Researcher: The target is the copper chaperone PCu(A)C from Neisseriaceae.

Target sequence: MKLKQIVILSGLLLAAAAQAEVRASQAWARFTVPGMNSGGVFMQLENGSPADALIGGSSPVAESVEIHEHVMAGGNMRMQAMPQGLPLPTNTRTELKPGSYHVMLIGLKQPLTAGSRFPLTLKFRHAPEQTVQVEVKSPSDEAGGGQHHHHHHHTH

Starting minibinder: EDEEEEKMVRKQYERLFKKLKEALERYKKSGLDKEDEEEVEKLLKELEPIVIFMDLKEEIEDFYKVYFEFLSL

Backbone model:
């Protein structure tokens, strides 16, 4: 009696432990007009790894990329570079948004046109470099393109 | 706290934007004099960070209209 064992190879998919370093998402930029030399990029940064920092970047659309904050001095807003980078504590989400921290594009080679996309490479102190696609938005696009009426949850 | 900072930034914007509009009018009246052009350019550079990086959505459109007018001269 010859037993033919059909070995069903259960493919054990060893998901390589993705280095859950820093994950950038929802990257967008404010549109610009011709003659403007600077642009602003905003995004979500989730750090599921040891403490890190966003220290810089590069993009083909600009001569250089810096990480900036705003500061108030004598009642005036000024932009200030963050030479040590933007801290990304472990197990946190950091939002770069208008009125907070941002990625500054310096020396724009072309205007940032609403509806276009461009690549941005982010540099971290410890994590590998990461390239994201940046969506260029107009002010109305920033607000989500209009009002959304929520479905009301009635408890009746 | 954020409301106080936003109010200060709006006052800074309003002050600079008023100066920009006045400088643009002088530039037009002078027949596009170089010194007046440089003043407009300086004020545009001072306003850019406020407009690009702060949450002043309505002001963005007004600033861009003035910027586009200047570029069209």
């Amino acid at each position: 009696m010859k037993l033919k064992q059909i070995v069903i190879l259960s493919g054990l998919l060893l998901a390589a432990a993705a280095q859950a370093e820093v994950r950038a998402s929802q990257a967008w930029a404010r549109f610009t007009v011709p003659g403007m030399n600077s642009g602003g990029v905003f995004m979500q940064l989730e750090n599921g790894s040891p403490a890190d920092a966003l220290i810089g970047g590069s993009s083909p659309v600009a001569e250089s990329v810096e990480i900036h904050e705003h500061v108030m001095a004598g009642g005036n807003m000024r932009m200030q570079a963050m030479p040590q980078g933007l801290p990304l504590p472990t197990n946190t989400r950091t939002e770069l948004k208008p009125g907070s921290y941002h990625v500054m594009l310096i020396g724009l080679k072309q205007p940032l046109t609403a509806g276009s996309r461009f690549p941005l490479t982010l540099k971290f102190r410890h994590a590998p470099e990461q390239t994201v696609q940046v969506e260029v938005k107009s002010p109305s696009d920033e607000a989500g393109g209009g009002q959304h009426h929520h479905h009301h949850h009635h408890t009746h | 706290e954020d409301e106080e900072e936003e109010k200060m930034v709006r006052k800074q914007y309003e002050r600079l934007f008023k100066k920009l509009k006045e400088a643009l009018e002088r530039y037009k009246k002078s027949g596009l004099d170089k010194e007046d052009e440089e003043e407009v350019e300086k004020l545009l550079k001072e306003l850019e960070p406020i407009v690009i990086f702060m949450d002043l959505k309505e002001e963005i459109e007004d600033f861009y209209k003035v910027y586009f007018e200047f570029l069209s001269l």

Every structure and binding outcome here is predicted, not measured.

The first round swaps E48I/Y67D into the binder. E48 rests on target M36, while Y67 lies against target V33 and M36 and hydrogen-bonds to the G35 backbone. What do you predict for engagement?

Modeller: Probably much weaker engagement, with no reliable pose, so we keep the starting design. A charge beside that nonpolar loop may be costly, though either swap could be responsible.

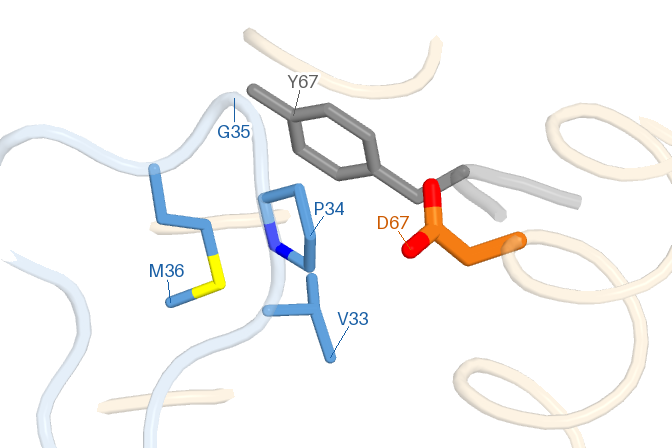
Y67D beside target V33 to M36, with the old side chain gray, the new one orange and target residues blue. The close-ups each come from a single predicted structure, whose polar contacts are dashed; the text goes by what most predictions agree on, which may be fewer bonds.

Researcher: Would E1M/F68R disrupt binding? Neither old residue has a steady target contact.

Modeller: No, predicted binding improves, making this the current lead. M1 settles against target H70 and G99, with a backbone hydrogen bond to G99, and R68 reaches target V33. Both long side chains seem to extend the interface, so neither gets sole credit.

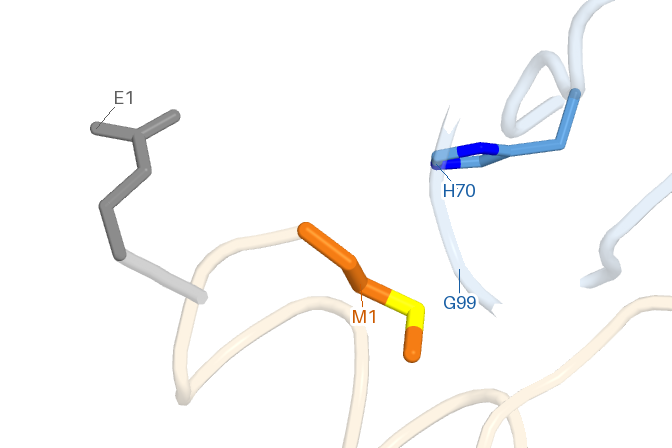
E1M near target H70 and G99, with the old binder overlaid on the new pose.

Researcher: Does V51D/E61W strengthen binding? V51's backbone hydrogen-bonds to target R30, and E61 touches target P139.

Modeller: No, modelled binding gets weaker. D51 adds a salt bridge to R30, and W61 touches target F31 and P139. But binder M1 and I52 lose backbone hydrogen bonds, which may outweigh those gains.

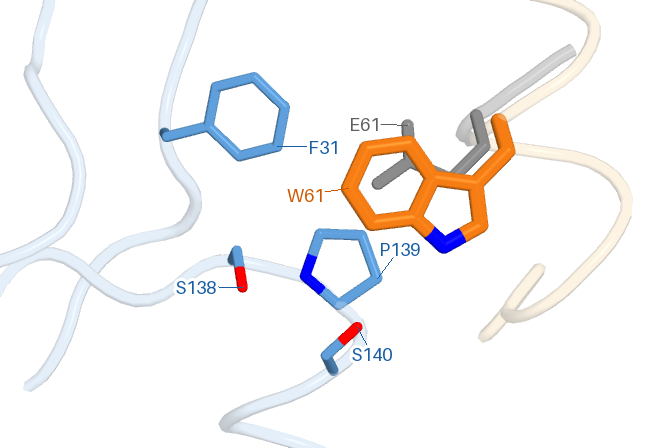
E61W with target F31 and S138 to S140.

Researcher: What should Q12M/L71I do? Q12 lies against target N76 and M77 and hydrogen-bonds to the M77 backbone. L71 touches target P34.

Modeller: Engagement probably falls sharply, and no dependable pose emerges. Methionine lacks the amide that makes glutamine's hydrogen bond, a plausible cause, though L71I may contribute.

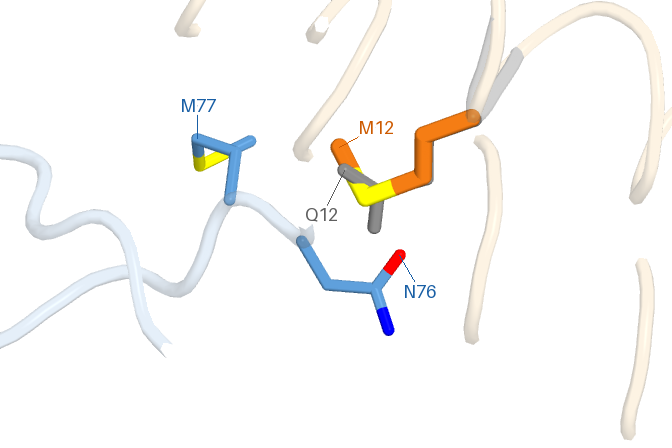
Q12M near target N76 and M77, overlaid on the earlier pose.

Researcher: Would L44Q/Y67V disrupt binding? L44 has no lasting contact, and Y67 still sits on the target's V33 to M36 loop.

Modeller: No, binding is predicted to improve, and this becomes the current lead. V67 nestles against target V33, G35 and M36, and Q44 hydrogen-bonds to the G35 backbone. Binder E48 gains hydrogen bonds to target S38, perhaps because the smaller valine lets that loop fit differently.

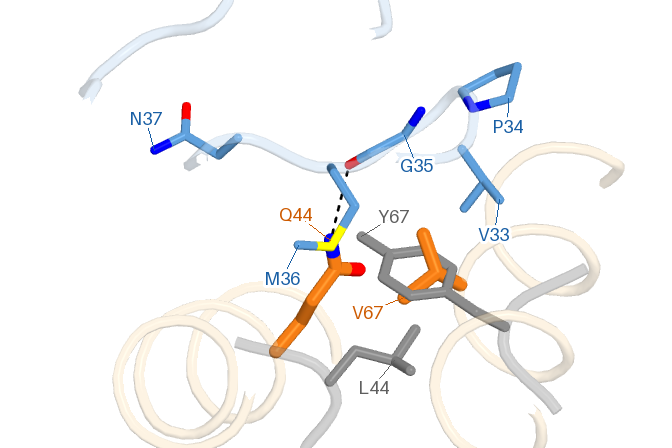
Y67V and L44Q alongside target V33 to N37.

Researcher: Does E5R/E48D strengthen binding? E5 hydrogen-bonds to target H70 and touches M72. E48 lies along target M36 to S38, hydrogen-bonding to N37 and S38.

Modeller: No, predicted binding is far weaker. R5 keeps only target M72, and D48 only target M36. Aspartate retains the charge but is probably too short, while arginine cannot accept a hydrogen bond as glutamate does.

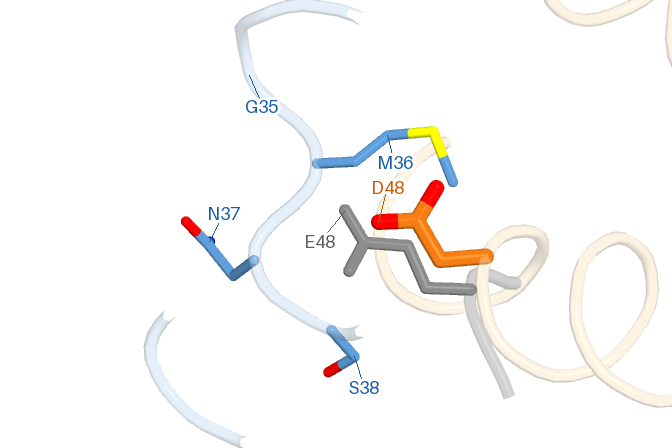
E48D beside target G35 to S38.

Researcher: What do you expect from K7R/M8V? K7 makes no steady contact, and M8 touches target M72 and G75.

Modeller: Probably no real change in engagement, so the current lead stays. R7 remains free and V8 keeps the same partners, suggesting that a smaller nonpolar side chain suffices there.

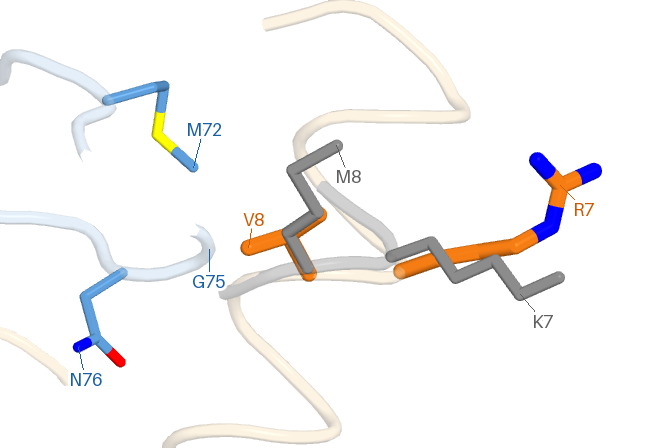
M8V and K7R, with target M72, G75 and N76.

Researcher: Would Q44D/I50W disrupt binding? Q44 hydrogen-bonds to the target's G35 backbone, and I50 leans on target M77.

Modeller: Yes, severely, in the prediction. D44 loses its contact. W50 still meets M77, but binder E5, Q12 and R15 all lose interactions, so its bulk may be displacing the first helix.

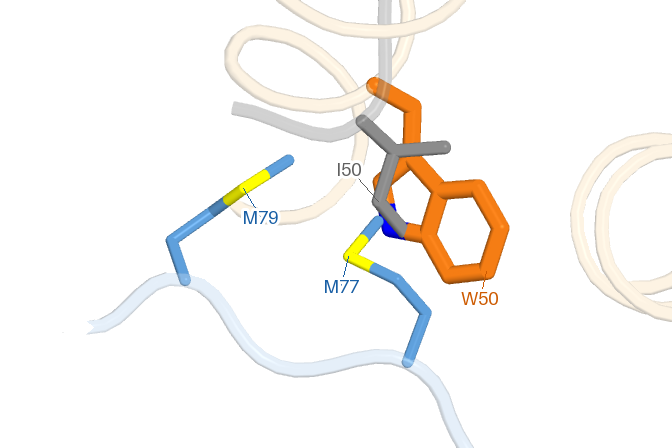
I50W next to target M77 and M79.

Researcher: Does V51W/R68Y strengthen binding? V51 now only grazes target R30, and R68 rests on target V33.

Modeller: No, computed binding drops steeply. W51 gains contacts with target R30, F31 and M36, but Y68 makes no steady contact, and binder Q44, E48 and Y64 lose hydrogen bonds. The large ring may crowd that loop.

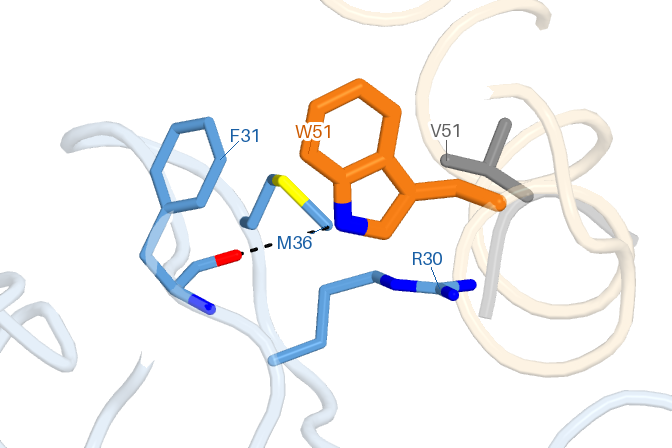
V51W among target R30, F31 and M36.

Researcher: Predict the effect of Q12L/V67A. Q12 holds target N76 and M77, and V67 covers target V33, G35 and M36.

Modeller: Probably far weaker engagement, without a trustworthy pose. Leucine, like methionine earlier, cannot supply Q12's hydrogen bond, and alanine may be too small to cover the loop.

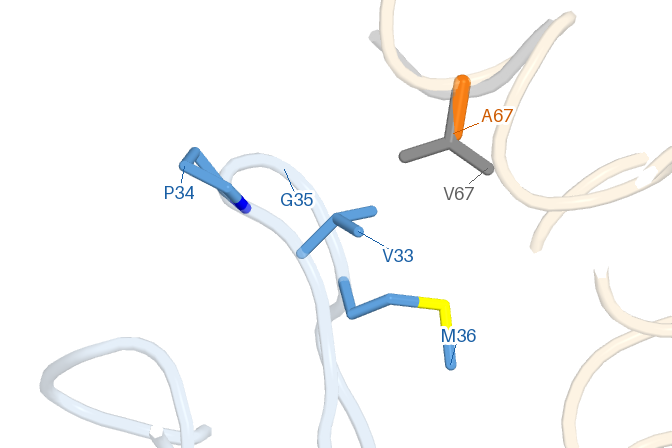
V67A by target V33 to M36, overlaid on the earlier pose.

Researcher: Would E5M/P49G disrupt binding? E5 contacts target H70 and M72, and P49 sits against target M79.

Modeller: Yes, modelled binding weakens. M5 moves to target M77, giving up the H70 hydrogen bond, and G49 only brushes target H70 and M79. Losing proline's ring probably costs both packing and rigidity.

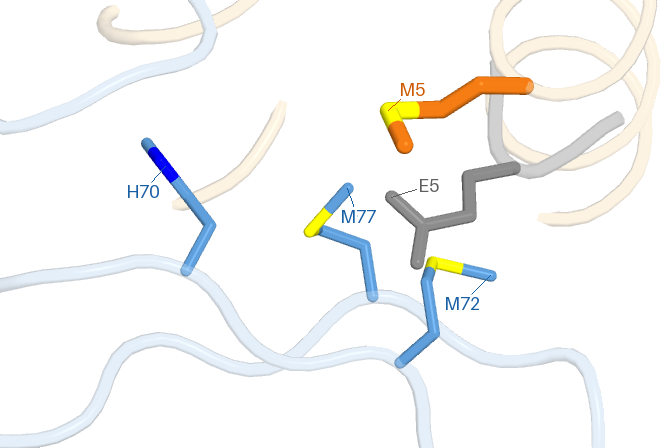
E5M with target H70, M72 and M77.

Researcher: Does Q44T/L56E strengthen binding? Q44 hydrogen-bonds to the target's G35 backbone, and L56 skims target R30.

Modeller: Yes, predicted binding strengthens, and this is now the current lead. Neither new residue has a steady contact, so Q44's hydrogen bond appears dispensable. Binder D55 gains packing against target W28 and P98, and binder I60 against target R30. The benefit may be indirect, through a reseated binder loop.

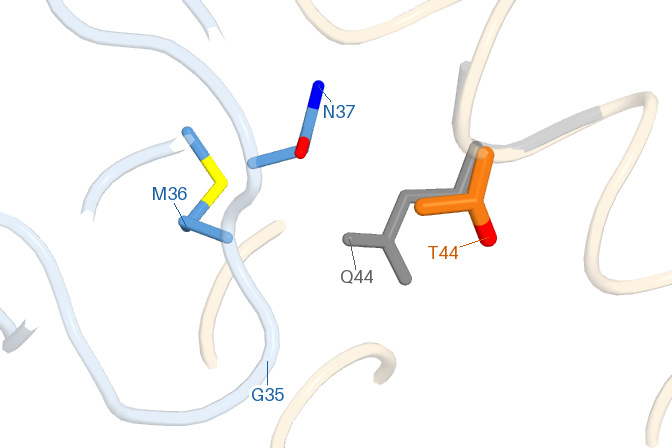
Q44T near target G35 to N37.

Researcher: What follows from R15T/M54Q? R15 hydrogen-bonds to target N76, and M54 is just within reach of target P98.

Modeller: Engagement probably stays about the same, and we keep the current lead. T15 loses its contact, Q54 still only grazes P98, and binder D55 leaves target W28. R15's hydrogen bond seems to matter little.

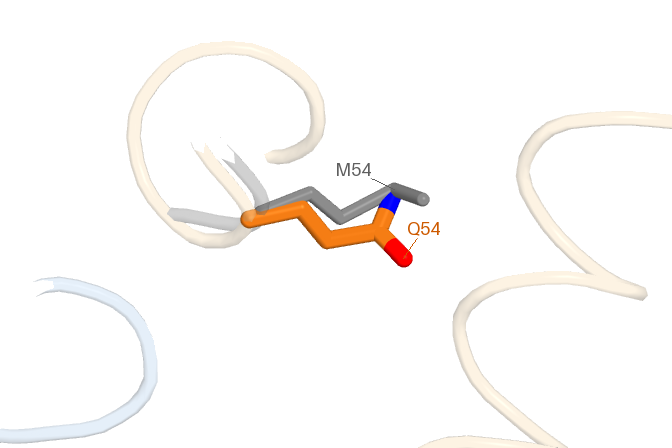
M54Q, with no target residue close enough to draw.

Researcher: Would E5A/E56S disrupt binding? E5 contacts target H70 and M72, while E56 has no steady partner.

Modeller: Yes, predicted binding is badly disrupted, and the pose shifts. A5 loses its contacts, S56 hydrogen-bonds to target D141, and binder E48 comes away from target M36 and N37. The new bond apparently cannot make up for the lost anchors.

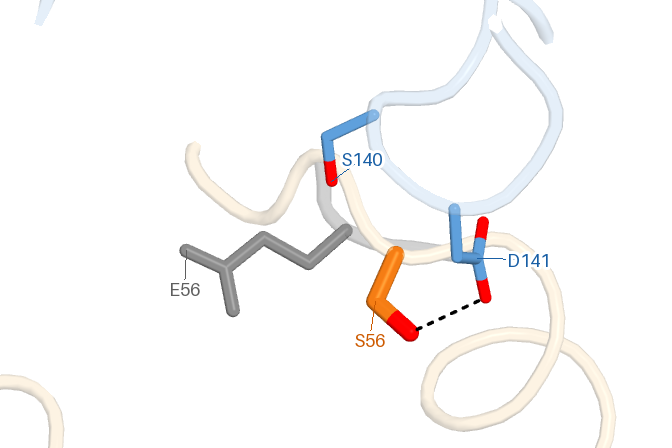
E56S near target S140 and D141, with the old binder overlaid on the new pose.

Researcher: Does E5R/F53E strengthen binding? E5 holds target H70 and M72. F53 sits among target H70, M77, M79, G99 and S100, with a backbone hydrogen bond to G99.

Modeller: No, expected binding is far weaker, and the pose is unresolved. Burying a charge beside methionines is probably costly, but E5R also appeared in an earlier steep drop.

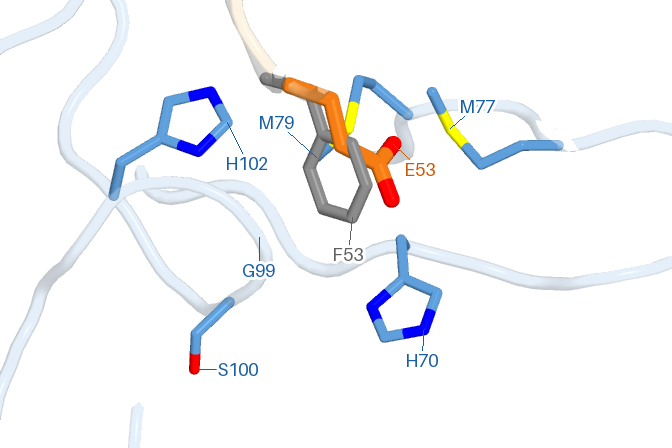
F53E among target H70, M77, M79, G99, S100 and H102, overlaid on the earlier pose.

Researcher: What do you predict for E5K/D55E? E5 contacts target H70 and M72. D55 lies against target W28 and P98 and forms a salt bridge with R30.

Modeller: Probably much weaker engagement, with no convincing pose. Lysine cannot accept a hydrogen bond from H70, and the longer glutamate may fit poorly where aspartate sat.

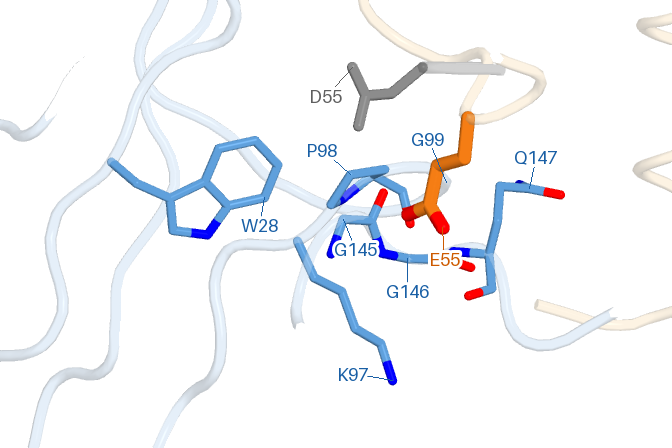
D55E near target W28 and K97 to G99, overlaid on the earlier pose.

Researcher: Would E48N/M54H disrupt binding? E48 touches target M36 and hydrogen-bonds to N37 and S38. M54 grazes target P98.

Modeller: Yes, modelled binding suffers greatly. H54's backbone hydrogen-bonds to target R30, but N48 keeps only target M36, and binder E5 loses its bond to target H70. Like aspartate, asparagine seems too short at position 48.

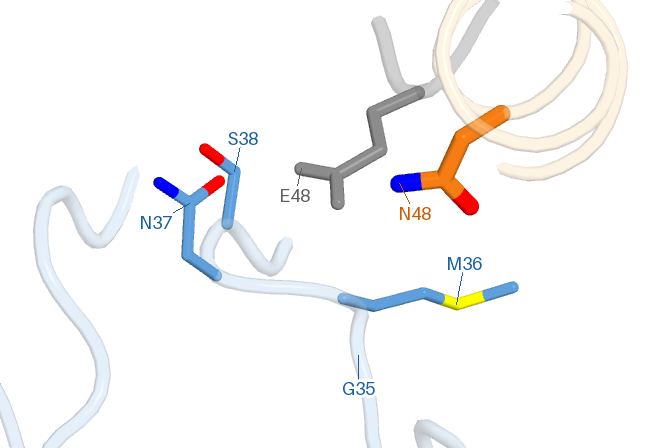
E48N beside target G35 to S38.

Researcher: Which design comes out best, and what does this target want?

Modeller: The current lead, carrying E1M/L44T/L56E/Y67V/F68R. It is predicted to bind far better than the starting design, with a confidently modelled interface.

Final sequence: MDEEEEKMVRKQYERLFKKLKEALERYKKSGLDKEDEEEVEKLTKELEPIVIFMDEKEEIEDFYKVVREFLSL

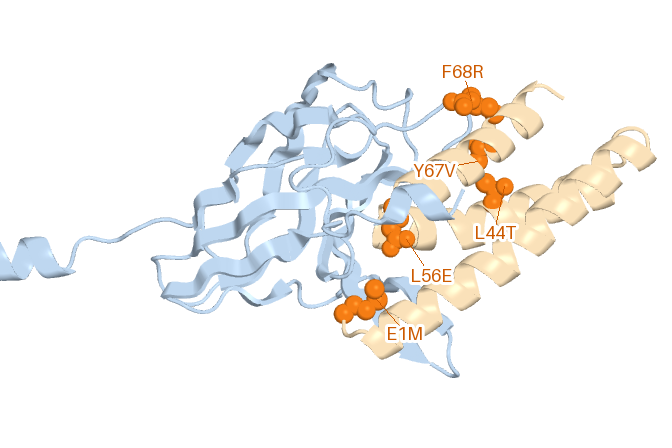
The whole final complex, with the target pale blue, the binder pale orange and side chains changed from the start as orange spheres.

Modeller: The predictions favor nonpolar packing held in place by well-aimed hydrogen bonds, though the paired swaps leave each residue's share uncertain. On the binder, they favor glutamate at 5 for target H70, glutamine at 12 for the target's M77 backbone, and glutamate at 48, long enough to reach target N37 and S38. Every round replacing one of these fares worse.

They also favor an aromatic F53, supported by P49 and I50, against the target's M77 and M79 patch, and a short acidic D55 by target R30. Along the target's F31 to M36 loop, binder Y64 supplies a ring and a hydrogen bond, while position 67 suits a compact hydrophobic side chain such as valine. Binder M1 and R68 extend the edges, and positions 7, 8 and 15 look tolerant.

The predictions argue against tryptophan at binder positions 50 or 51, a negative charge at 53 or 67, a shorter side chain at 48, and new contacts that come at the expense of the established hydrogen bonds.